A protein surface that mixes nonpolar and charged groups poses a chemical problem: burying hydrocarbon is generally favorable, but stripping water from a charge is costly unless a partner replaces it. The site considered here, on a hydrogenase maturation protease from a Bacteroidota bacterium, presented such a mixture across its helices and loops.

Target sequence: MSDGKRYTSPGDSERILFAGIGNLLRSDDGVGVALCRKLMPSEHRQILLAEMSIENYIGKINRMAPEKLILVDCVDFGRRPGYWRFLPVEELKETTFHTHHISLKTVSELFDMPVWVLGIQPRRLEFGESLSPDVQATTDHLAEMINASGGTACFNELSAAICLENQ

Starting minibinder, 77 residues: SREEEKERIIREIVALAREFSRKSGVDLSPYLGGLDDPARAKELVENHEEVLAENASPELILIKVEVKRKIKRLNSL

Backbone model:
């Protein structure tokens, strides 16, 4: 137990799929994929590296039937680089940096389970194969938090952390 | 009536599938030729994810979203 508190969710069987979205060749636009590469698979956590092609995985994701889907992507919140939010996809008002002319919210209507977004504010989007330092720091922090959690506890940790860390 | 509303929604789904076929270049004539055939329309509704699988453009994705919305409406009746 990471904090000495009693969890109500250890042993909960909720399976969560993290899908990493982005372009690793566009600097911080690769953050969703980079974060998901750091996540450890477990009985409660599944990982999919969708990259630029999340729409090609709609059928696969629906057949996997996770209880919840978390899309990890770079999002323009208009905040400092490394700022992040965790929210239901239906509440996302910002555009992602992918130029499909279709919002992540609209594509997400094709998924059969609740969809959440873990969005991270980029600094740089030009050609480049590494994350900026502040985005990398956020990526490392979130990966550690997620890897330490399971099922429902992961949602609680992410929700609680957004209130404390995005000053 | 409720049955008339269901038939209207089904015709709208089939019209969207015709548009999908035209824009994608994928031949859906086994399904489209049976528009007035309830068994064919039902097959399209039940298997729409496999039938409307092409996703190469924003227009195709938007058609798929609209089909899913109409299927939800159909199932609510």
């Amino acid at each position: 137990m990471s904090d000495g508190k009693r969890y109500t969710s250890p042993g909960d069987s909720e399976r969560i799929l993290f899908a990493g979205i982005g372009n690793l060749l566009r600097s911080d636009d690769g953050v969703g994929v980079a974060l998901c590469r750091k996540l450890m698979p477990s009985e409660h956590r599944q990982i999919l590296l969708a990259e630029m092609s999340i729409e090609n995985y709609i059928g696969k994701i629906n057949r996997m039937a996770p209880e919840k889907l978390i899309l990890v992507d770079c999002v323009d919140f208009g905040r400092r680089p490394g700022y992040w939010r965790f929210l239901p996809v239906e509440e996302l008002k910002e555009t992602t940096f992918h130029t499909h002319h279709i919002s992540l919210k609209t594509v997400s209507e094709l998924f059969d389970m609740p969809v959440w977004v873990l969005g991270i504010q980029p600094r740089r989007l030009e050609f480049g194969e590494s994350l900026s330092p502040d985005v990398q720091a956020t990526t490392d922090h979130l990966a550690e938090m997620i890897n330490a959690s399971g099922g429902t506890a992961c949602f609680n940790e992410l929700s609680a952390a957004i209130c404390l860390e995005n000053q | 009536s409720r049955e008339e509303e269901k038939e209207r929604i089904i015709r709208e789904i089939v019209a969207l599938a015709r548009e999908f076929s035209r824009k994608s270049g994928v031949d859906l004539s086994p399904y489209l030729g049976g528009l007035d055939d309830p068994a064919r329309a039902k097959e399209l509704v039940e298997n729409h994810e496999e039938v409307l699988a092409e996703n190469a453009s924003p227009e195709l994705i938007l058609i798929k979203v609209e089909v899913k919305r109409k299927i939800k409406r159909l199932n609510s009746l």

All structures and binding effects described here were computed predictions, not experimental findings. Each variant was made from the running best and compared with it. Edits always refer to the binder. The starting design, which had no reliable placement on the target, served as the initial running best.

## Variant 1: K72H

Histidine replaced K72 in helix 3, a lysine with no assignable target contacts. Predicted affinity declined from the running best. The variant also lacked a reliable placement, so contacts could not explain the decline.

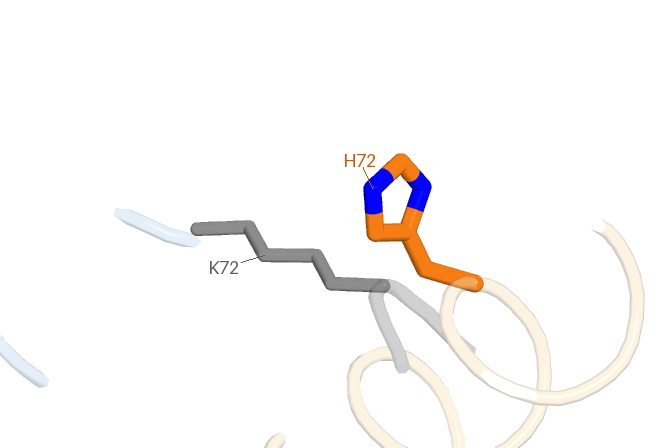
K72H with the old binder overlaid on the new pose, the old side chain gray and the new orange; target residues, otherwise blue, are too distant to appear. Each close-up shows one of several predicted models, with close polar atoms joined by dashes; some don't hold up in repeat predictions, and the text doesn't count them.

## Variant 2: K72G

The same lysine was changed to glycine, which has no side chain. The modelled interaction lost strength against the running best, and the binding geometry remained uncertain. Both histidine and glycine give up a dependable positive charge and favor helices less than lysine, so either effect might have contributed.

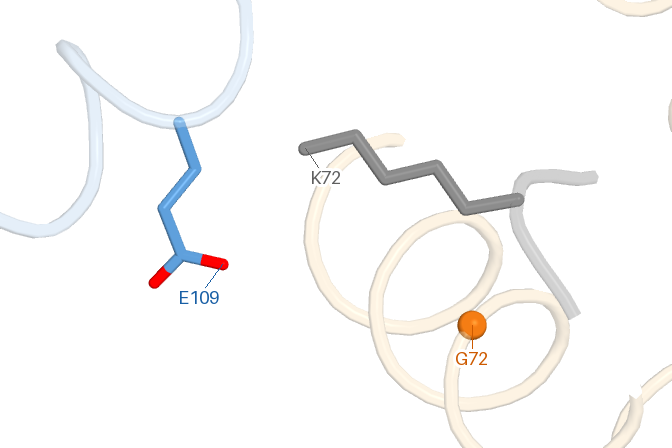
K72G, shown with target E109.

## Variant 3: E54K

This edit reversed the charge of E54 in helix 2, whose partners were unknown at this stage. With E54K in the running best, predicted binding was essentially unchanged. No trustworthy arrangement emerged to interpret, and glutamate was kept.

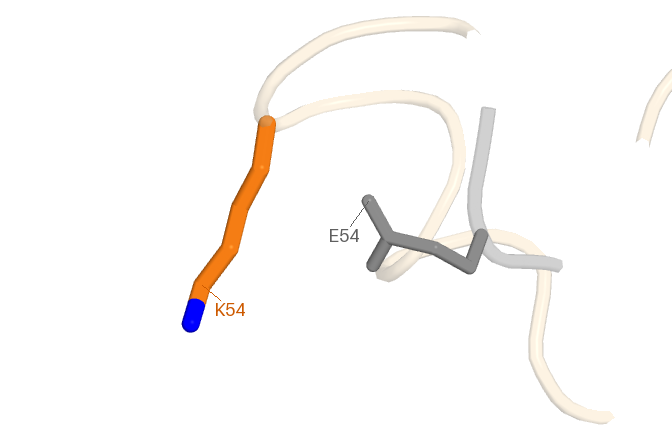
E54K, with the old binder overlaid on the new pose and no target residue near enough to draw.

## Variant 4: N55Y

N55, a loop residue between helices 2 and 3 with no established contacts, became tyrosine. The edit made computed binding about the same. The added ring did not settle the binder onto a defined site and was not carried forward.

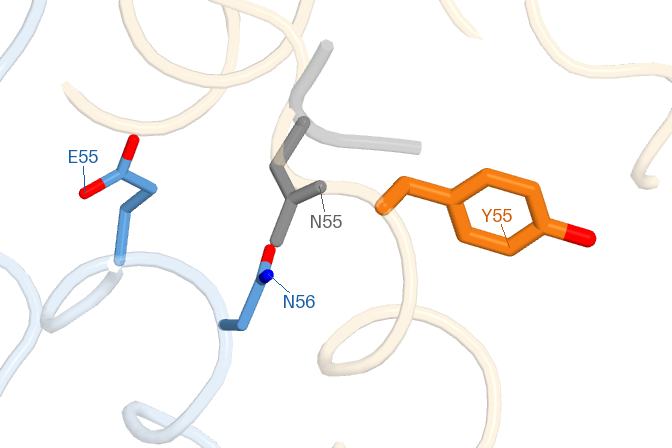
N55Y, shown with target E55 and N56.

## Variant 5: L62D

Aspartate replaced the nonpolar L62 of helix 3, which had no defined partner in the starting design. Expected affinity fell below that of the running best. The docking stayed unresolved, so the cost of trading hydrocarbon for a charge was only a possible explanation.

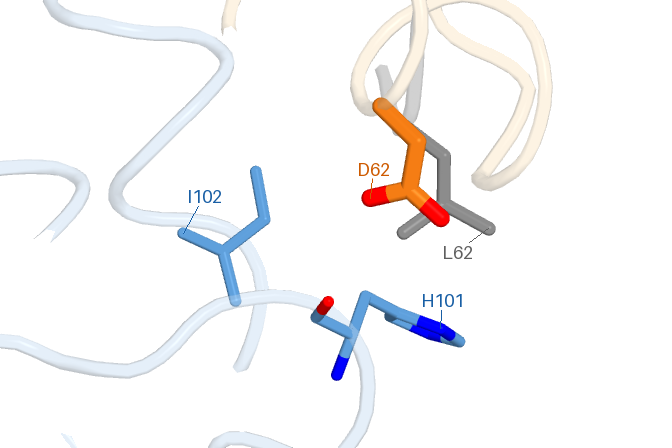
L62D with target H101 and I102, the old binder overlaid on the new pose.

## Variant 6: K68V

K68 in helix 3, likewise without assignable contacts, became valine. The variant's predicted interaction was weaker than that of the running best. Its placement was doubtful too, although losing a long, positive side chain could plausibly have hurt against a site bearing acidic residues.

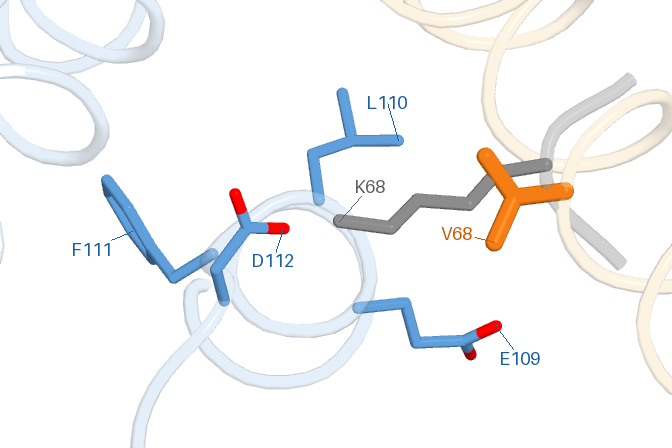
K68V, shown with target E109, L110, F111 and D112.

## Variant 7: L62A

L62, its partners still undefined, was shortened to alanine. When this edit entered the running best, modelled binding weakened. No dependable contacts appeared, but alanine added no charge, which suggested that lost nonpolar bulk mattered in both this variant and L62D.

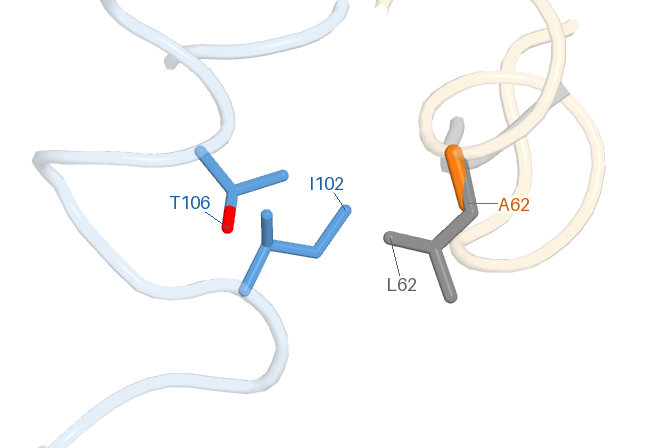
L62A, shown with target I102 and T106.

## Variant 8: K64F

Phenylalanine replaced K64 in helix 3, another lysine with no known partner. K64F made predicted binding far stronger, and the variant became the running best.

The binder now adopted a well-defined position, with F64 resting against target L110. Lysine carries a charge that is expensive to bury beside leucine, whereas a phenyl ring offers a broad, nonpolar face. That better match probably anchored helix 3 and allowed neighboring contacts to form.

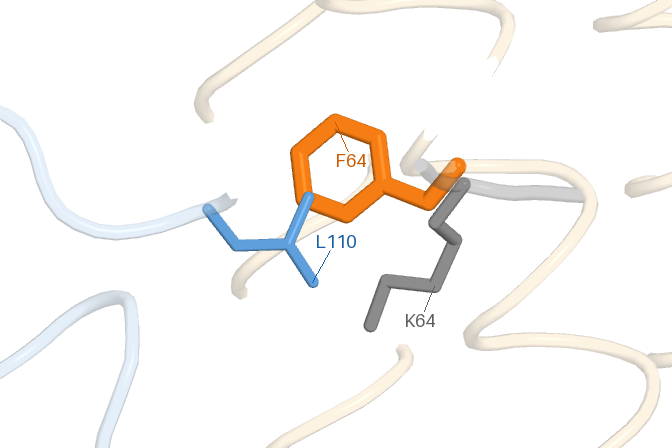
K64F, shown with target L110.

## Variant 9: E46I

In the design now carrying F64, isoleucine replaced E46, a helix 2 residue that made no persistent target contact. Predicted affinity dropped far below the running best. The binder lost its defined placement, a result that direct contacts did not explain.

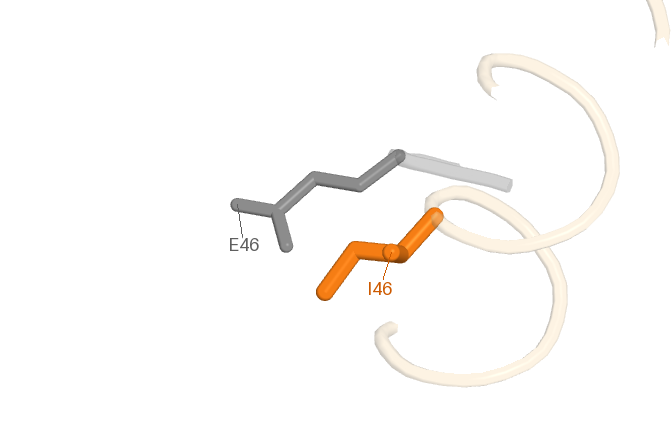
E46I, with no target residue close enough to show.

## Variant 10: V65K

V65 in helix 3, which lay against target L110, became lysine. The computed interaction lost a great deal of strength against the running best.

The binder shifted, and K65 pressed against target E109 and formed a salt bridge with it, while binder R69 lost its own bridge to that glutamate. The new ion pair thus appeared merely to replace an existing one, at the price of a nonpolar contact.

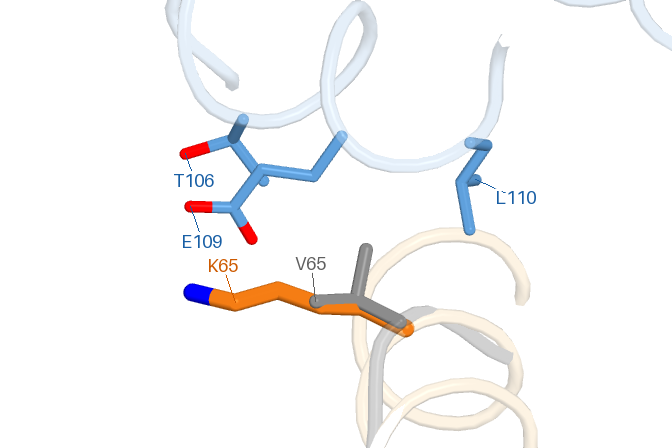
V65K, shown with target T106, E109 and L110.

## Variant 11: A53R

Arginine replaced A53 in helix 2, whose backbone hydrogen-bonded to target N56. With this edit in the running best, predicted binding was greatly weakened, and the complex became ill defined. A backbone hydrogen bond requires close approach, which a long arginine may have obstructed.

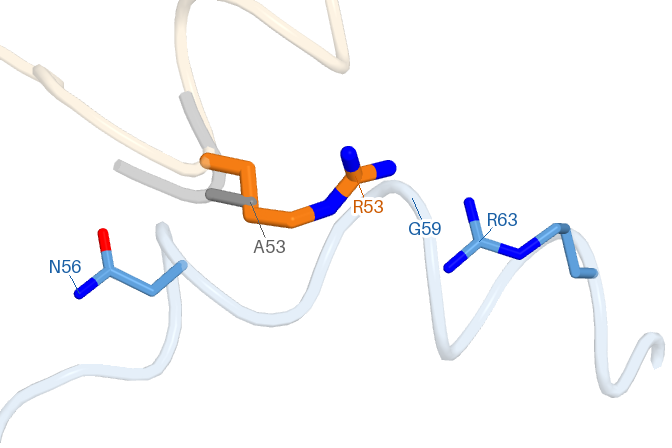
A53R, shown with target N56, G59 and R63.

## Variant 12: L52Y

The neighboring L52, also hydrogen-bonded through its backbone to target N56, became tyrosine. L52Y made modelled binding much weaker and left no contacts that could be trusted. Tyrosine retains the same backbone groups, so its larger side chain perhaps disturbed the packing that positioned them.

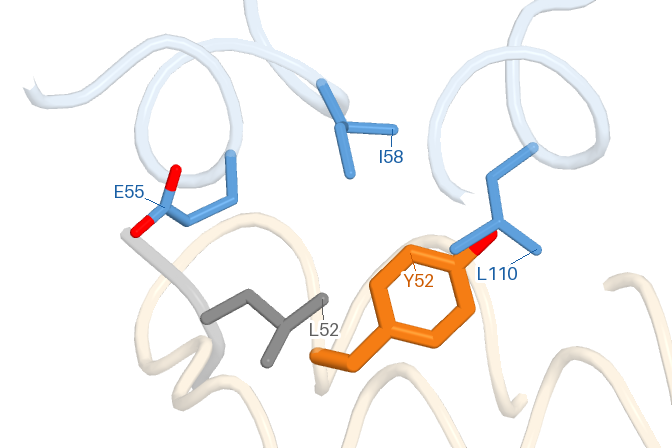
L52Y, shown with target E55, I58 and L110.

## Variant 13: L62I

L62, which in the running best sat against target I102, was exchanged for its isomer isoleucine. Expected affinity declined sharply, and the binder's position became uncertain.

Isoleucine is similarly nonpolar but branches closer to the backbone. Together with the earlier aspartate and alanine variants, this suggested that the position depended on leucine's shape as well as its hydrophobicity.

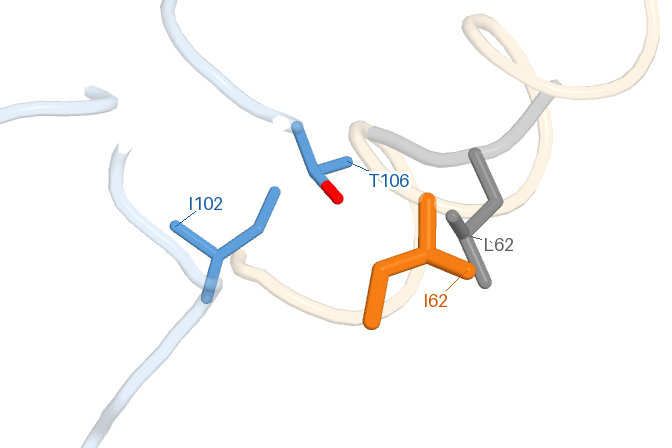
L62I, shown with target I102 and T106.

## Variant 14: R69G

Glycine replaced R69 in helix 3, the salt-bridge partner of target E109. The variant's predicted interaction was far weaker than that of the running best, with no secure docking. Loss of the ion pair was a likely cause, though glycine could also have loosened the helix.

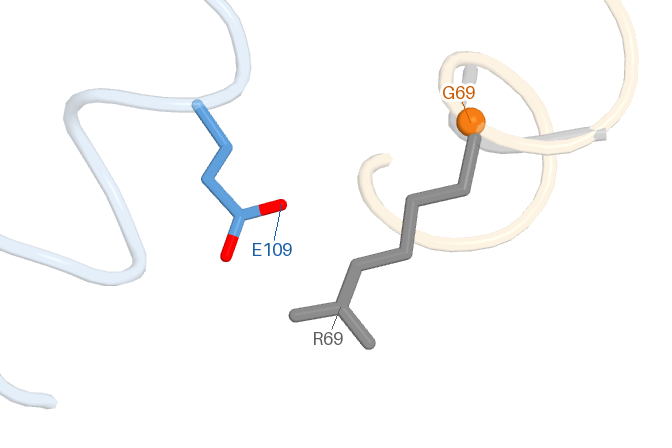
R69G with target E109, the variant superimposed on the earlier design's pose.

## Variant 15: R69Q

The same arginine, paired with target E109, was changed to neutral glutamine. When R69Q was introduced, computed binding weakened greatly, and again no reliable arrangement was found. Glutamine suits helices well, so the two edits together pointed to arginine's charge and reach more than to helix stability alone.

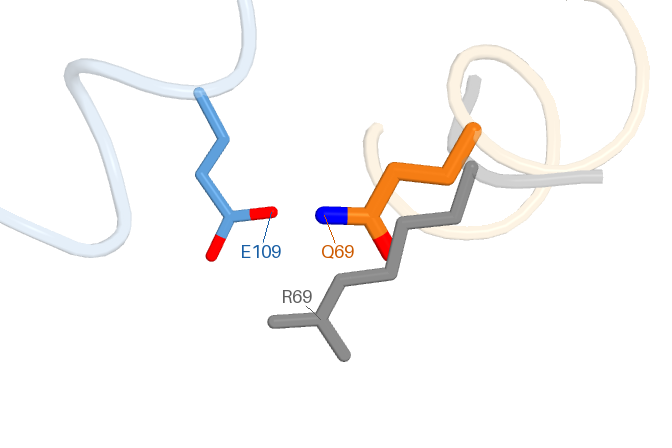
R69Q with target E109, the variant superimposed on the earlier design's pose.

## Variant 16: F64W

F64, the helix 3 residue resting on target L110, was enlarged to tryptophan. F64W made predicted binding far weaker, and the defined geometry disappeared. Aromatic character alone was apparently insufficient: the bulkier indole, with its polar NH, may not have fitted where the phenyl ring did.

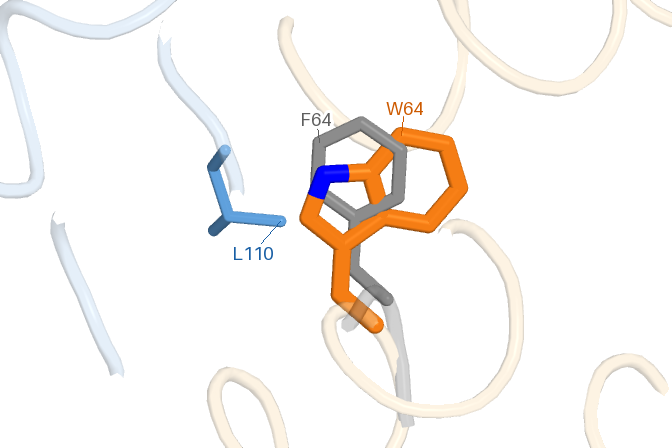
F64W, shown with target L110.

## Variant 17: I61D

Aspartate replaced I61 in helix 3, which leaned on target E55 and I102. Modelled affinity fell steeply from the running best, and the variant could not be placed with confidence. In the former arrangement, a carboxylate would probably have been repelled by E55 while offering little nonpolar surface to I102.

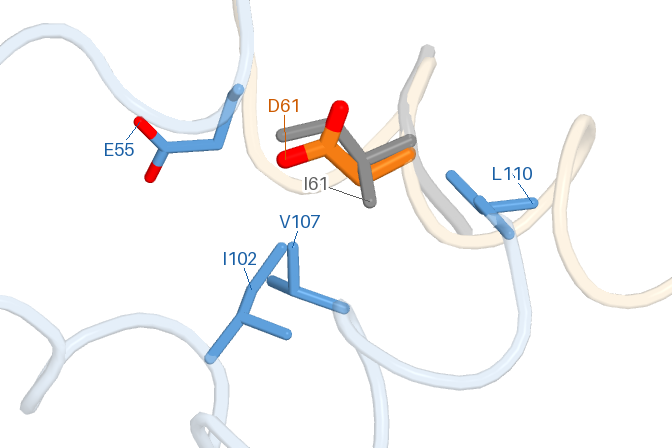
I61D with target E55, I102, V107 and L110, the variant superimposed on the earlier design's pose.

## Variant 18: E54Y

E54 in helix 2, which only grazed target N56, became tyrosine. The predicted interaction gained strength over the running best, and the edit was kept.

Y54 also made only marginal contact with N56, so the contacts did not explain the gain. Removing the negative charge through E54K had made little difference, which hinted at something particular to tyrosine, although that earlier variant lacked F64.

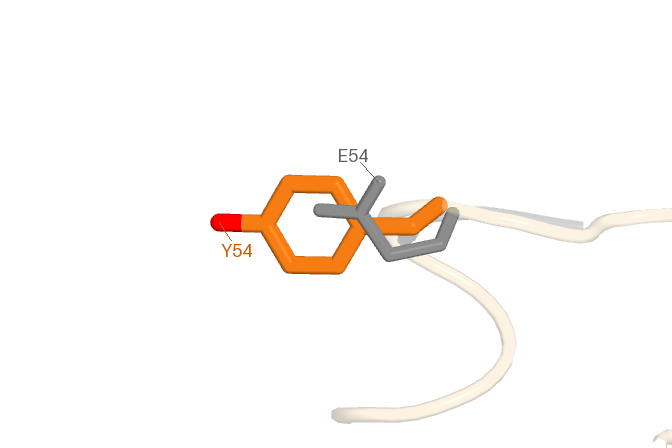
E54Y, with no target residue within drawing distance.

## The overall best design

The best design carried K64F and E54Y. It was predicted to bind far better than the start, through a confidently modelled interface.

Final sequence: SREEEKERIIREIVALAREFSRKSGVDLSPYLGGLDDPARAKELVENHEEVLAYNASPELILIFVEVKRKIKRLNSL

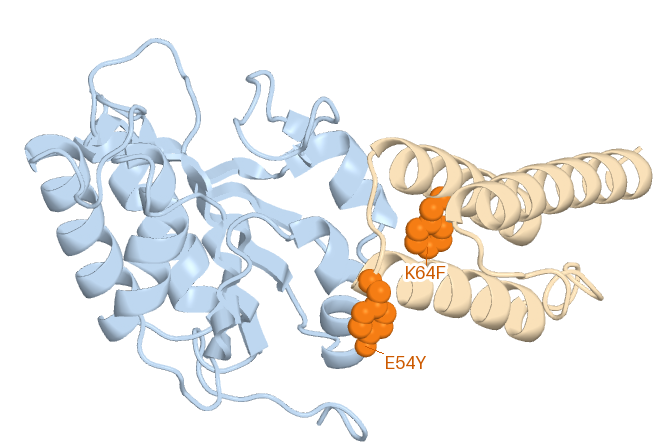
The whole final complex, with the target pale blue, the binder pale orange and the changed side chains, Y54 and F64, as orange spheres.

## What the predictions favored

The predictions favored a closely fitted nonpolar face on binder helix 3. P58, I61 and L62 gathered around target I102, with I61 also meeting target E55. F64 and V65 covered target L110, and V65 reached target T106. Shape appeared to count, since phenylalanine was preferred to tryptophan at 64 and leucine to isoleucine at 62.

Beside that face, the models favored long, positive side chains. Binder R69 paired with target E109. Binder K68 formed a salt bridge with target D112, lay against target L110 and hydrogen-bonded to that leucine's backbone.

Helix 2 and the following loop completed the interface. The backbone of binder L52 bonded to target N56, and binder A56 touched target E55. Binder E49 met target I58 and G59 and hydrogen-bonded to target N62, though it sat near the like charge of target D112 and was never varied. Leucine at 52, a small alanine at 53 and tyrosine at 54 were the preferred choices among those tried.

The predictions argued against charges at binder positions 61, 62, 64 and 65, extra bulk at 52, 53 and 64, and loss of the positive side chains at 68 and 69. They also favored keeping binder E46 and K72, even though neither had an established contact with the target.